# Nanobody recognition of an archaeal SprT-like protein

The target is a SprT-like domain-containing protein from Archaea.

Target sequence: MVSTIDYDKYLAKKAASLIRENFQERGVTNLLVVKWGGKWARKLGHIKPLKNNKNSDVEFGSIIEINSLLKDIEVPEYVLDYVLMHELTHYFQGFGSNHERKAKHPHRGGLVDKEIERLGWAEIMKNSEKWLKQNWPKILEKNGKSIYVKPRKFKRKKIKLIKLFDWF

Starting nanobody (both chains are numbered sequentially): QVQLVESGGGLVQPGRSLRLSCAASGYTFAFYSMAWYRQAPGKQRELVASIDIYGSTDYADSVKGRFTISRDNGKNTVYLQMNSLKPEDTAVYYCNVPRGDYWGQGTQVTVSS

The predicted pose of the binder on its target:
Amino acid sequence: MVSTIDYDKYLAKKAASLIRENFQERGVTNLLVVKWGGKWARKLGHIKPLKNNKNSDVEFGSIIEINSLLKDIEVPEYVLDYVLMHELTHYFQGFGSNHERKAKHPHRGGLVDKEIERLGWAEIMKNSEKWLKQNWPKILEKNGKSIYVKPRKFKRKKIKLIKLFDWF
Amino acid sequence: QVQLVESGGGLVQPGRSLRLSCAASGYTFAFYSMAWYRQAPGKQRELVASIDIYGSTDYADSVKGRFTISRDNGKNTVYLQMNSLKPEDTAVYYCNVPRGDYWGQGTQVTVSS
């Protein structure tokens, strides 16, 4: 019997393992939900406050949503692991969570990348970014999507492909 | 097409050993975690063992110390070494790629006098 309802359970179990292995002493201090999100052309994941009734409230919870195109069997698990580590690092740096905020802006000063490197994930990050650069357009095309912004009027639109590394 | 083909099941006496193999094709084997599940008659399918892409393993409490999962990325094969078999280990054993929800057809293991 196949349990297809377990996709979010699979993701949550993977996140729990990553937390245990890499963030052991920091603790999850609110309700942290990790689930598959939409099929996004330019975003691999995000973290935001979890709603409580009418309002978002980081003291109540946080939600990490991961691009569901990353379910594709052609996407290596280390890419999924990297995306999860990126969002978990945001969580423990206080962005979209109830942890102490470590910076004014989530990506200023390379704090996420530096922490990922400190945790020993530099090679996986490098390989993941390389794989994504080489293969993400094929994943999008398979799903009827495109990363091209239609740069019909301005020569500066060609710069948009360089922005692929702003996945988060 | 992802294909998973289990082999090595059979009928054995309690206390004996079996080694299951799962040959994988249709994807880059080294990029994915692999798992063994089992399902006994009238019971829900349960995780037996898993091995990730980094070589880290996990086991159900009922098989810890008796079963060993391993993989050979050069042969695109995952193994389950089952020692000290008990009648309660009787089940159909399934190979699985958890991320993609891919399953083999299963191999029967029967532990009986």

All structures and changes in binding described here are computed predictions, unconfirmed by measurement.

## 1. Positions 97 and 102

The mutant has tryptophan in place of Val97 and leucine in place of Tyr102, both in the nanobody's CDR3, and the predicted effect is negative. Trp97 reaches target Ile73, whereas valine has no steady contact, but Leu102 gives up the tyrosine's hold on that same residue. Binder Tyr32 also loses its packing against Ile73, and binder Arg99 its packing against target Val75. Neither substitution can be blamed individually. The starting nanobody remains the template, the best design so far.

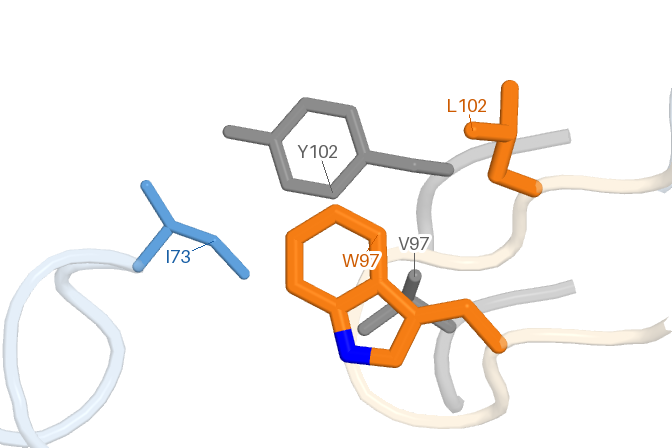
Trp97 and Leu102 near target Ile73, with old side chains gray, new ones orange and target residues blue. Each close-up shows one of several predicted models, with close polar atoms joined by dashes; the text follows the consensus of the predictions, so the two can differ.

## 2. Position 101

Phenylalanine in place of Asp101 in CDR3 is predicted to improve binding. The aspartate only grazes Val2, Ser3 and Tyr7 near the target's N-terminus, while the ring rests against target Val2, Asp6 and Tyr7. It probably covers this partly nonpolar surface better than a small, charged group can. This mutant becomes the template.

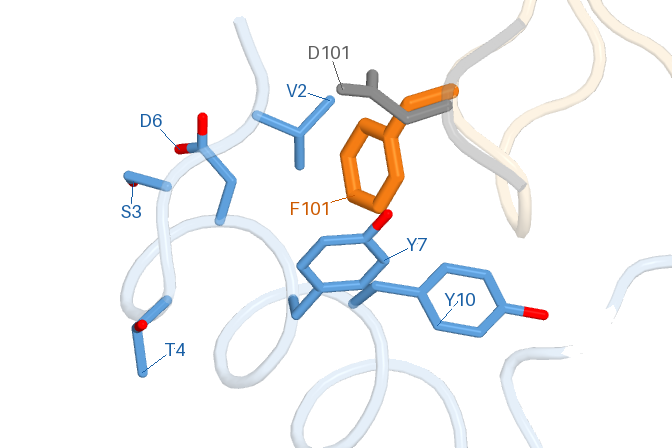
Phenylalanine in place of Asp101, with target Val2, Asp6, Tyr7 and Tyr10.

## 3. Position 31

With isoleucine in place of Phe31 in CDR1, the predicted effect is strongly negative. Isoleucine keeps the main-chain hydrogen bond to target Glu77 and the contact with Pro76, but loses Tyr78. A flat ring apparently spans the proline and tyrosine as a shorter, branched side chain cannot. Phe31 stays.

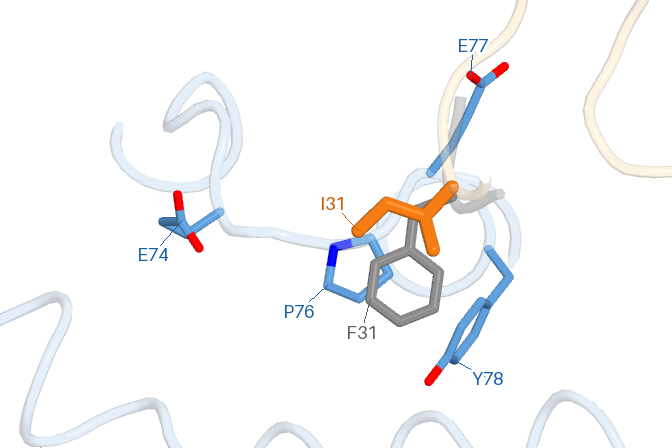
Isoleucine in place of Phe31, with target Pro76, Glu77 and Tyr78.

## 4. Positions 31 and 101

Tyrosine in place of Phe31, together with aspartate in place of Phe101, is predicted to impair binding. Tyr31 preserves the phenylalanine's contacts. Asp101 touches target Thr4 and Ile5 and hydrogen-bonds to the Ile5 backbone, but the ring's packing against Val2, Asp6 and Tyr7 is gone. Reversing the earlier gain is the likely cause, although Tyr31 is not tested alone. The template is unchanged.

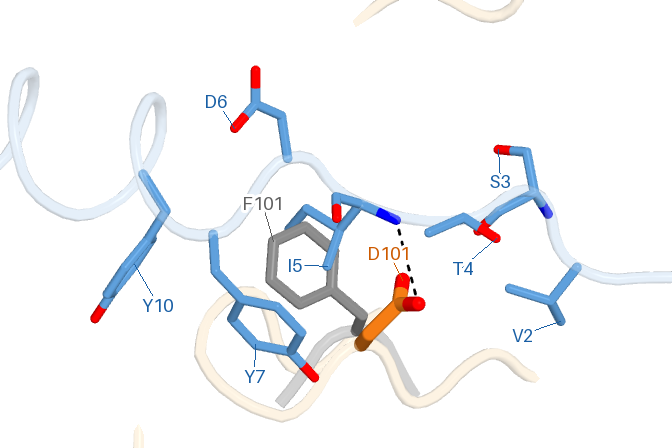
Aspartate in place of Phe101, with target Val2, Thr4, Ile5, Asp6 and Tyr7.

## 5. Positions 54 and 102

This mutant carries serine in place of Tyr54 in CDR2 and arginine in place of Tyr102, and is predicted to impair binding severely. In the template, Tyr54 hydrogen-bonds to target Asp81 and lies against Ile124, while Tyr102 contacts target Ile73. The mutant cannot be placed reliably on the target, so its contacts are unknown. Both tyrosines are retained.

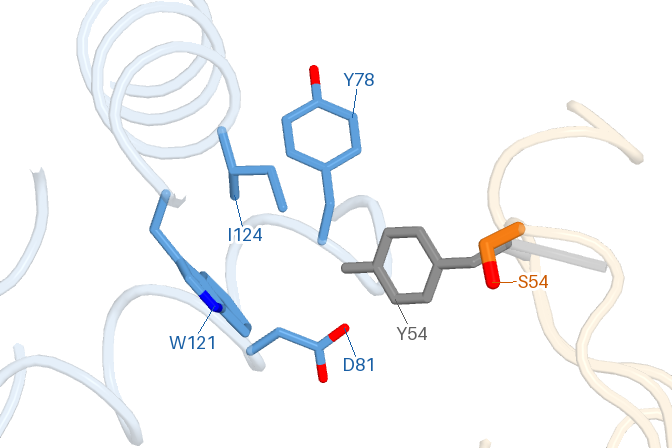
Serine in place of Tyr54, with target Tyr78, Asp81, Trp121 and Ile124.

## 6. Position 54

For valine in place of Tyr54, the predicted effect is strongly negative, and again no dependable binding arrangement emerges. Changing this position alone is therefore enough to unsettle the model. Valine is nonpolar but short, and has no hydroxyl for target Asp81. Tyrosine probably suits the site because it both reaches that carboxylate and covers target Ile124. The template stands.

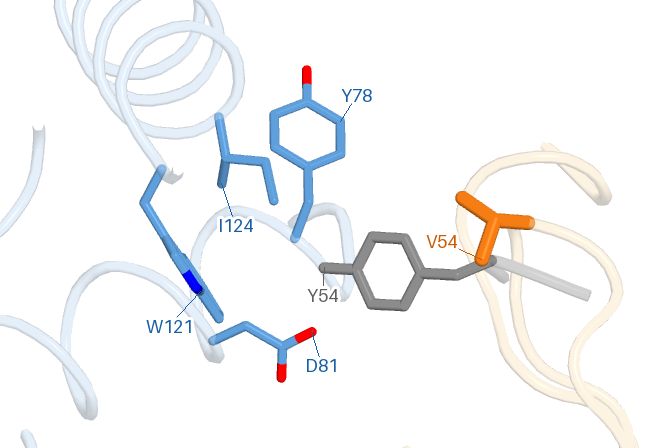
Valine in place of Tyr54, with target Asp81 and Ile124.

## 7. Position 101

Tryptophan in place of Phe101 has a negative predicted effect. The larger ring system keeps target Val2 but loses Asp6 and Tyr7. Aromatic character alone seems insufficient here, and the smaller ring appears to match the surface better. Phe101 is kept.

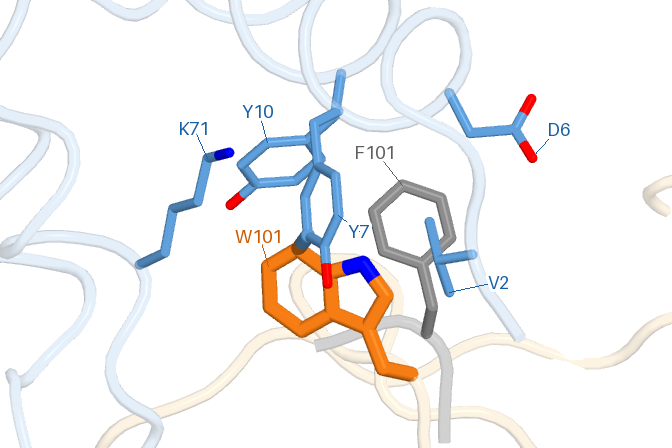
Tryptophan in place of Phe101, with target Val2, Asp6 and Tyr7.

## 8. Position 27

With phenylalanine in place of Tyr27 in CDR1, the predicted effect is neutral. Tyrosine lies against target Ile73, and phenylalanine only brushes it. The hydroxyl and the closer contact evidently contribute little, and the template keeps Tyr27.

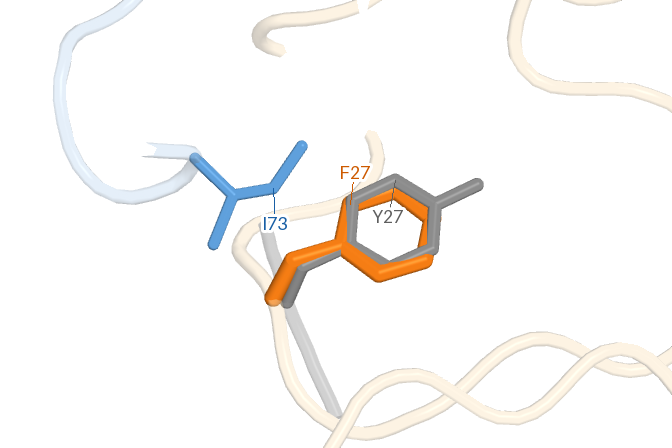
Phenylalanine in place of Tyr27, beside target Ile73.

## 9. Position 32

Phenylalanine in place of Tyr32 in CDR1 gives a positive predicted effect. The ring still meets target Ile73, but the tyrosine's hydrogen bonds to the backbone of Ile73 and Val75 disappear, as does the packing of binder Arg99 against Val75. These losses do not explain the gain. Possibly the hydroxyl's bonds fail to repay the cost of removing it from water. The mutant is the new template.

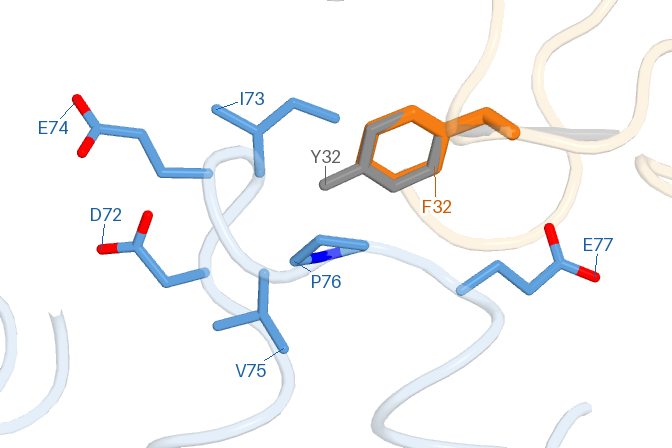
Phenylalanine in place of Tyr32, with the target loop around Ile73 and Val75.

## 10. Positions 32 and 34

Histidine in place of Phe32 and glutamine in place of Met34, both in CDR1, are together predicted to improve binding. His32 stays against target Ile73 and adds a hydrogen bond to its backbone, which a compact polar ring may form more comfortably than tyrosine. Neither residue at position 34 touches the target steadily. An indirect contribution from glutamine remains possible, so the credit belongs to the pair, and both enter the template.

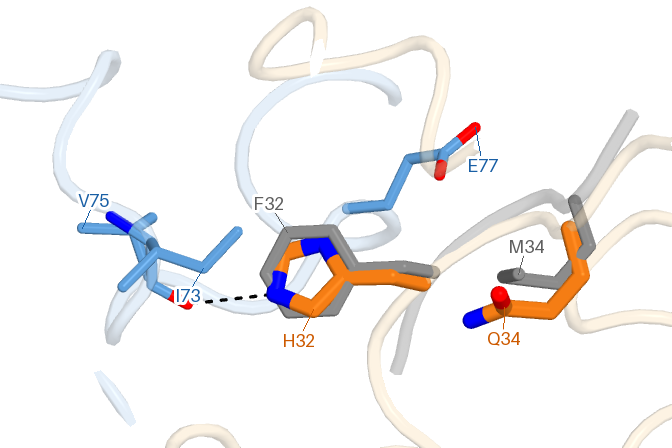
His32 and Gln34 in place of Phe32 and Met34, with target Ile73, Val75 and Glu77.

## 11. Position 31

Isoleucine in place of Phe31, now in the updated template, is predicted to impair binding, though less sharply than before. The contact with target Pro76 and the main-chain bond to Glu77 persist, and Tyr78 is again lost. The same loss in different backgrounds supports a need for the ring, so Phe31 remains.

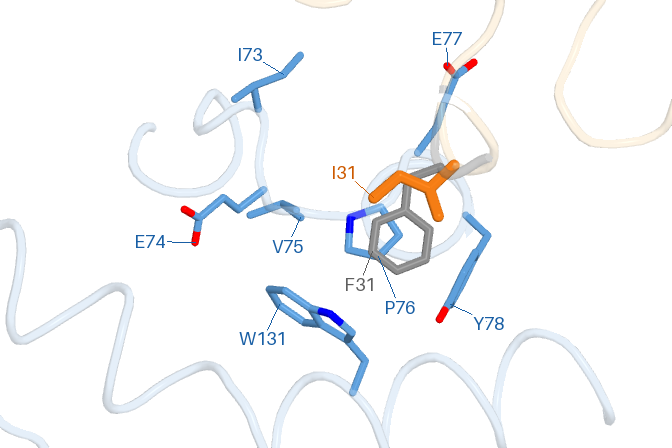
Isoleucine in place of Phe31, with target Pro76, Glu77, Tyr78 and Trp131.

## 12. Positions 98 and 100

The predicted effect of aspartate in place of Pro98 and alanine in place of Gly100, both in CDR3, is negative. Proline lightly touches target Tyr10, whereas aspartate brings a negative charge close to target Glu77. Position 100 trades a faint contact with target Tyr7 for faint ones with Val2 and Asp6. Binder Val97 gains contact with target Ile73, but binder Phe101 loses Asp6. Charge repulsion and a shifted loop are both plausible causes. Neither substitution is kept.

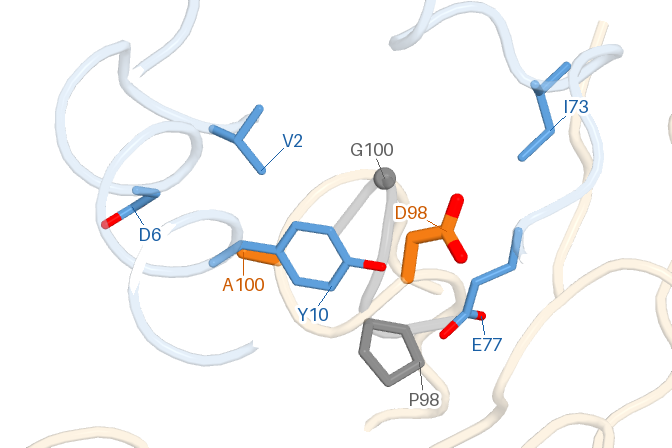
Asp98 and Ala100 in place of Pro98 and Gly100, with target Val2, Asp6, Tyr10 and Glu77.

## 13. Position 53

Alanine in place of Ile53 in CDR2 is predicted to impair binding. Isoleucine fits against target Glu77 and Tyr78, while alanine makes no lasting contact. Neighboring Tyr54 also loses target Asp81 and Ile124, and a new contact between binder His32 and target Pro76 does not compensate. The isoleucine's bulk may both fill the interface and position the tyrosine. Ile53 stays in the template.

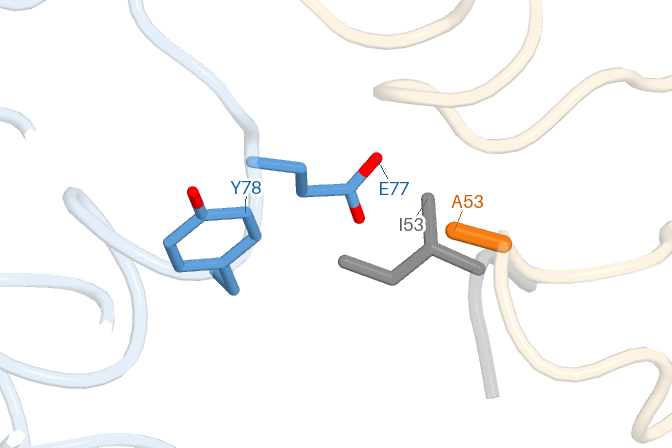
Alanine in place of Ile53, with target Glu77 and Tyr78.

## 14. Position 98

Aspartate in place of Pro98, on its own, has a negative predicted effect. The carboxylate again approaches target Glu77, and binder Phe101 loses target Asp6 and Tyr10. A penalty thus arises without Ala100. Proline itself makes only slight contact, so its value may lie in shaping CDR3 while carrying no charge. It is retained.

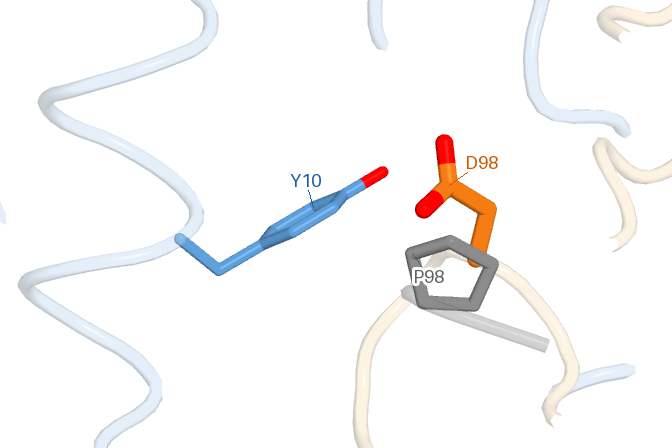
Aspartate in place of Pro98, with target Tyr10.

## 15. Positions 53 and 98

With alanine in place of Ile53 and aspartate in place of Pro98, the predicted effect is strongly negative. Each substitution is unfavorable alone, and together they leave no trustworthy model of the complex. Disturbing CDR2 and CDR3 at once, both near target Glu77, probably exceeds what the remaining contacts can support. The template is unchanged.

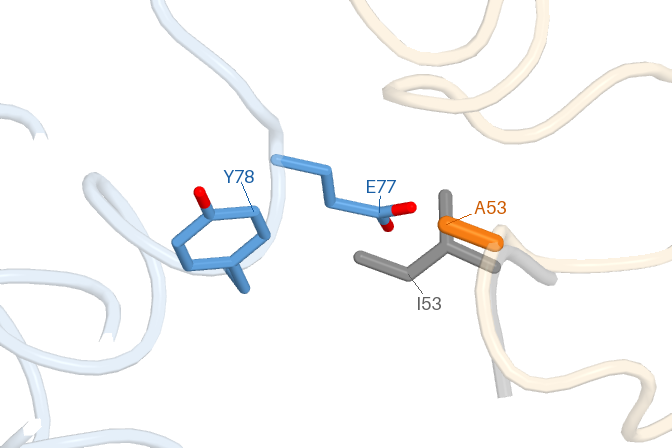
Alanine in place of Ile53, with target Glu77 and Tyr78.

## What the predictions favor

The best design is mutant 10, which differs from the start by His32, Gln34 and Phe101. It is predicted to bind far better, and its interface is modelled with confidence.

Final sequence: QVQLVESGGGLVQPGRSLRLSCAASGYTFAFHSQAWYRQAPGKQRELVASIDIYGSTDYADSVKGRFTISRDNGKNTVYLQMNSLKPEDTAVYYCNVPRGFYWGQGTQVTVSS

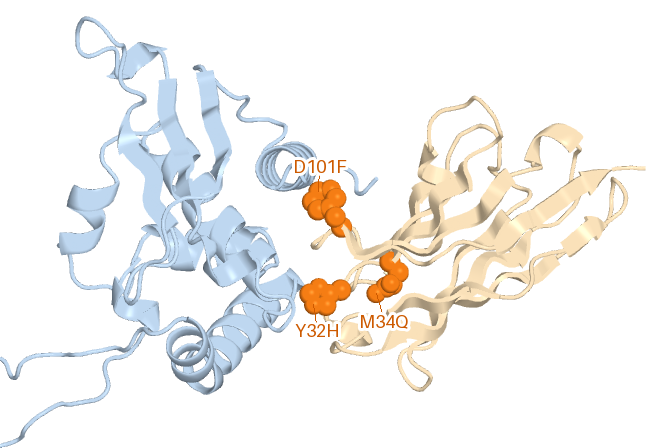
The final complex, with the target pale blue, the nanobody pale orange and the side chains that differ from the start as orange spheres.

The predictions favor a binder that covers the target's Ile73 loop and the helical surfaces beside it. Binder Val2, Tyr27, His32 and Tyr102 gather around Ile73. At position 32, phenylalanine is preferred to tyrosine, and histidine accompanied by Gln34 does better still. Binder Ser33 hydrogen-bonds to target Glu77, and binder Arg99 bonds to the backbone of target Leu70 and Val75 while resting against Tyr10, although neither is varied here.

The clearest preferences are for an aromatic ring at position 31 across target Pro76 and Tyr78, nonpolar bulk at 53 against Glu77 and Tyr78, tyrosine at 54 for Asp81 and Ile124, and phenylalanine at 101 against Asp6, Tyr7 and Tyr10. The predictions disfavor isoleucine at 31, small side chains at 53 or 54, aspartate or tryptophan at 101, and an acidic residue at 98 near target Glu77.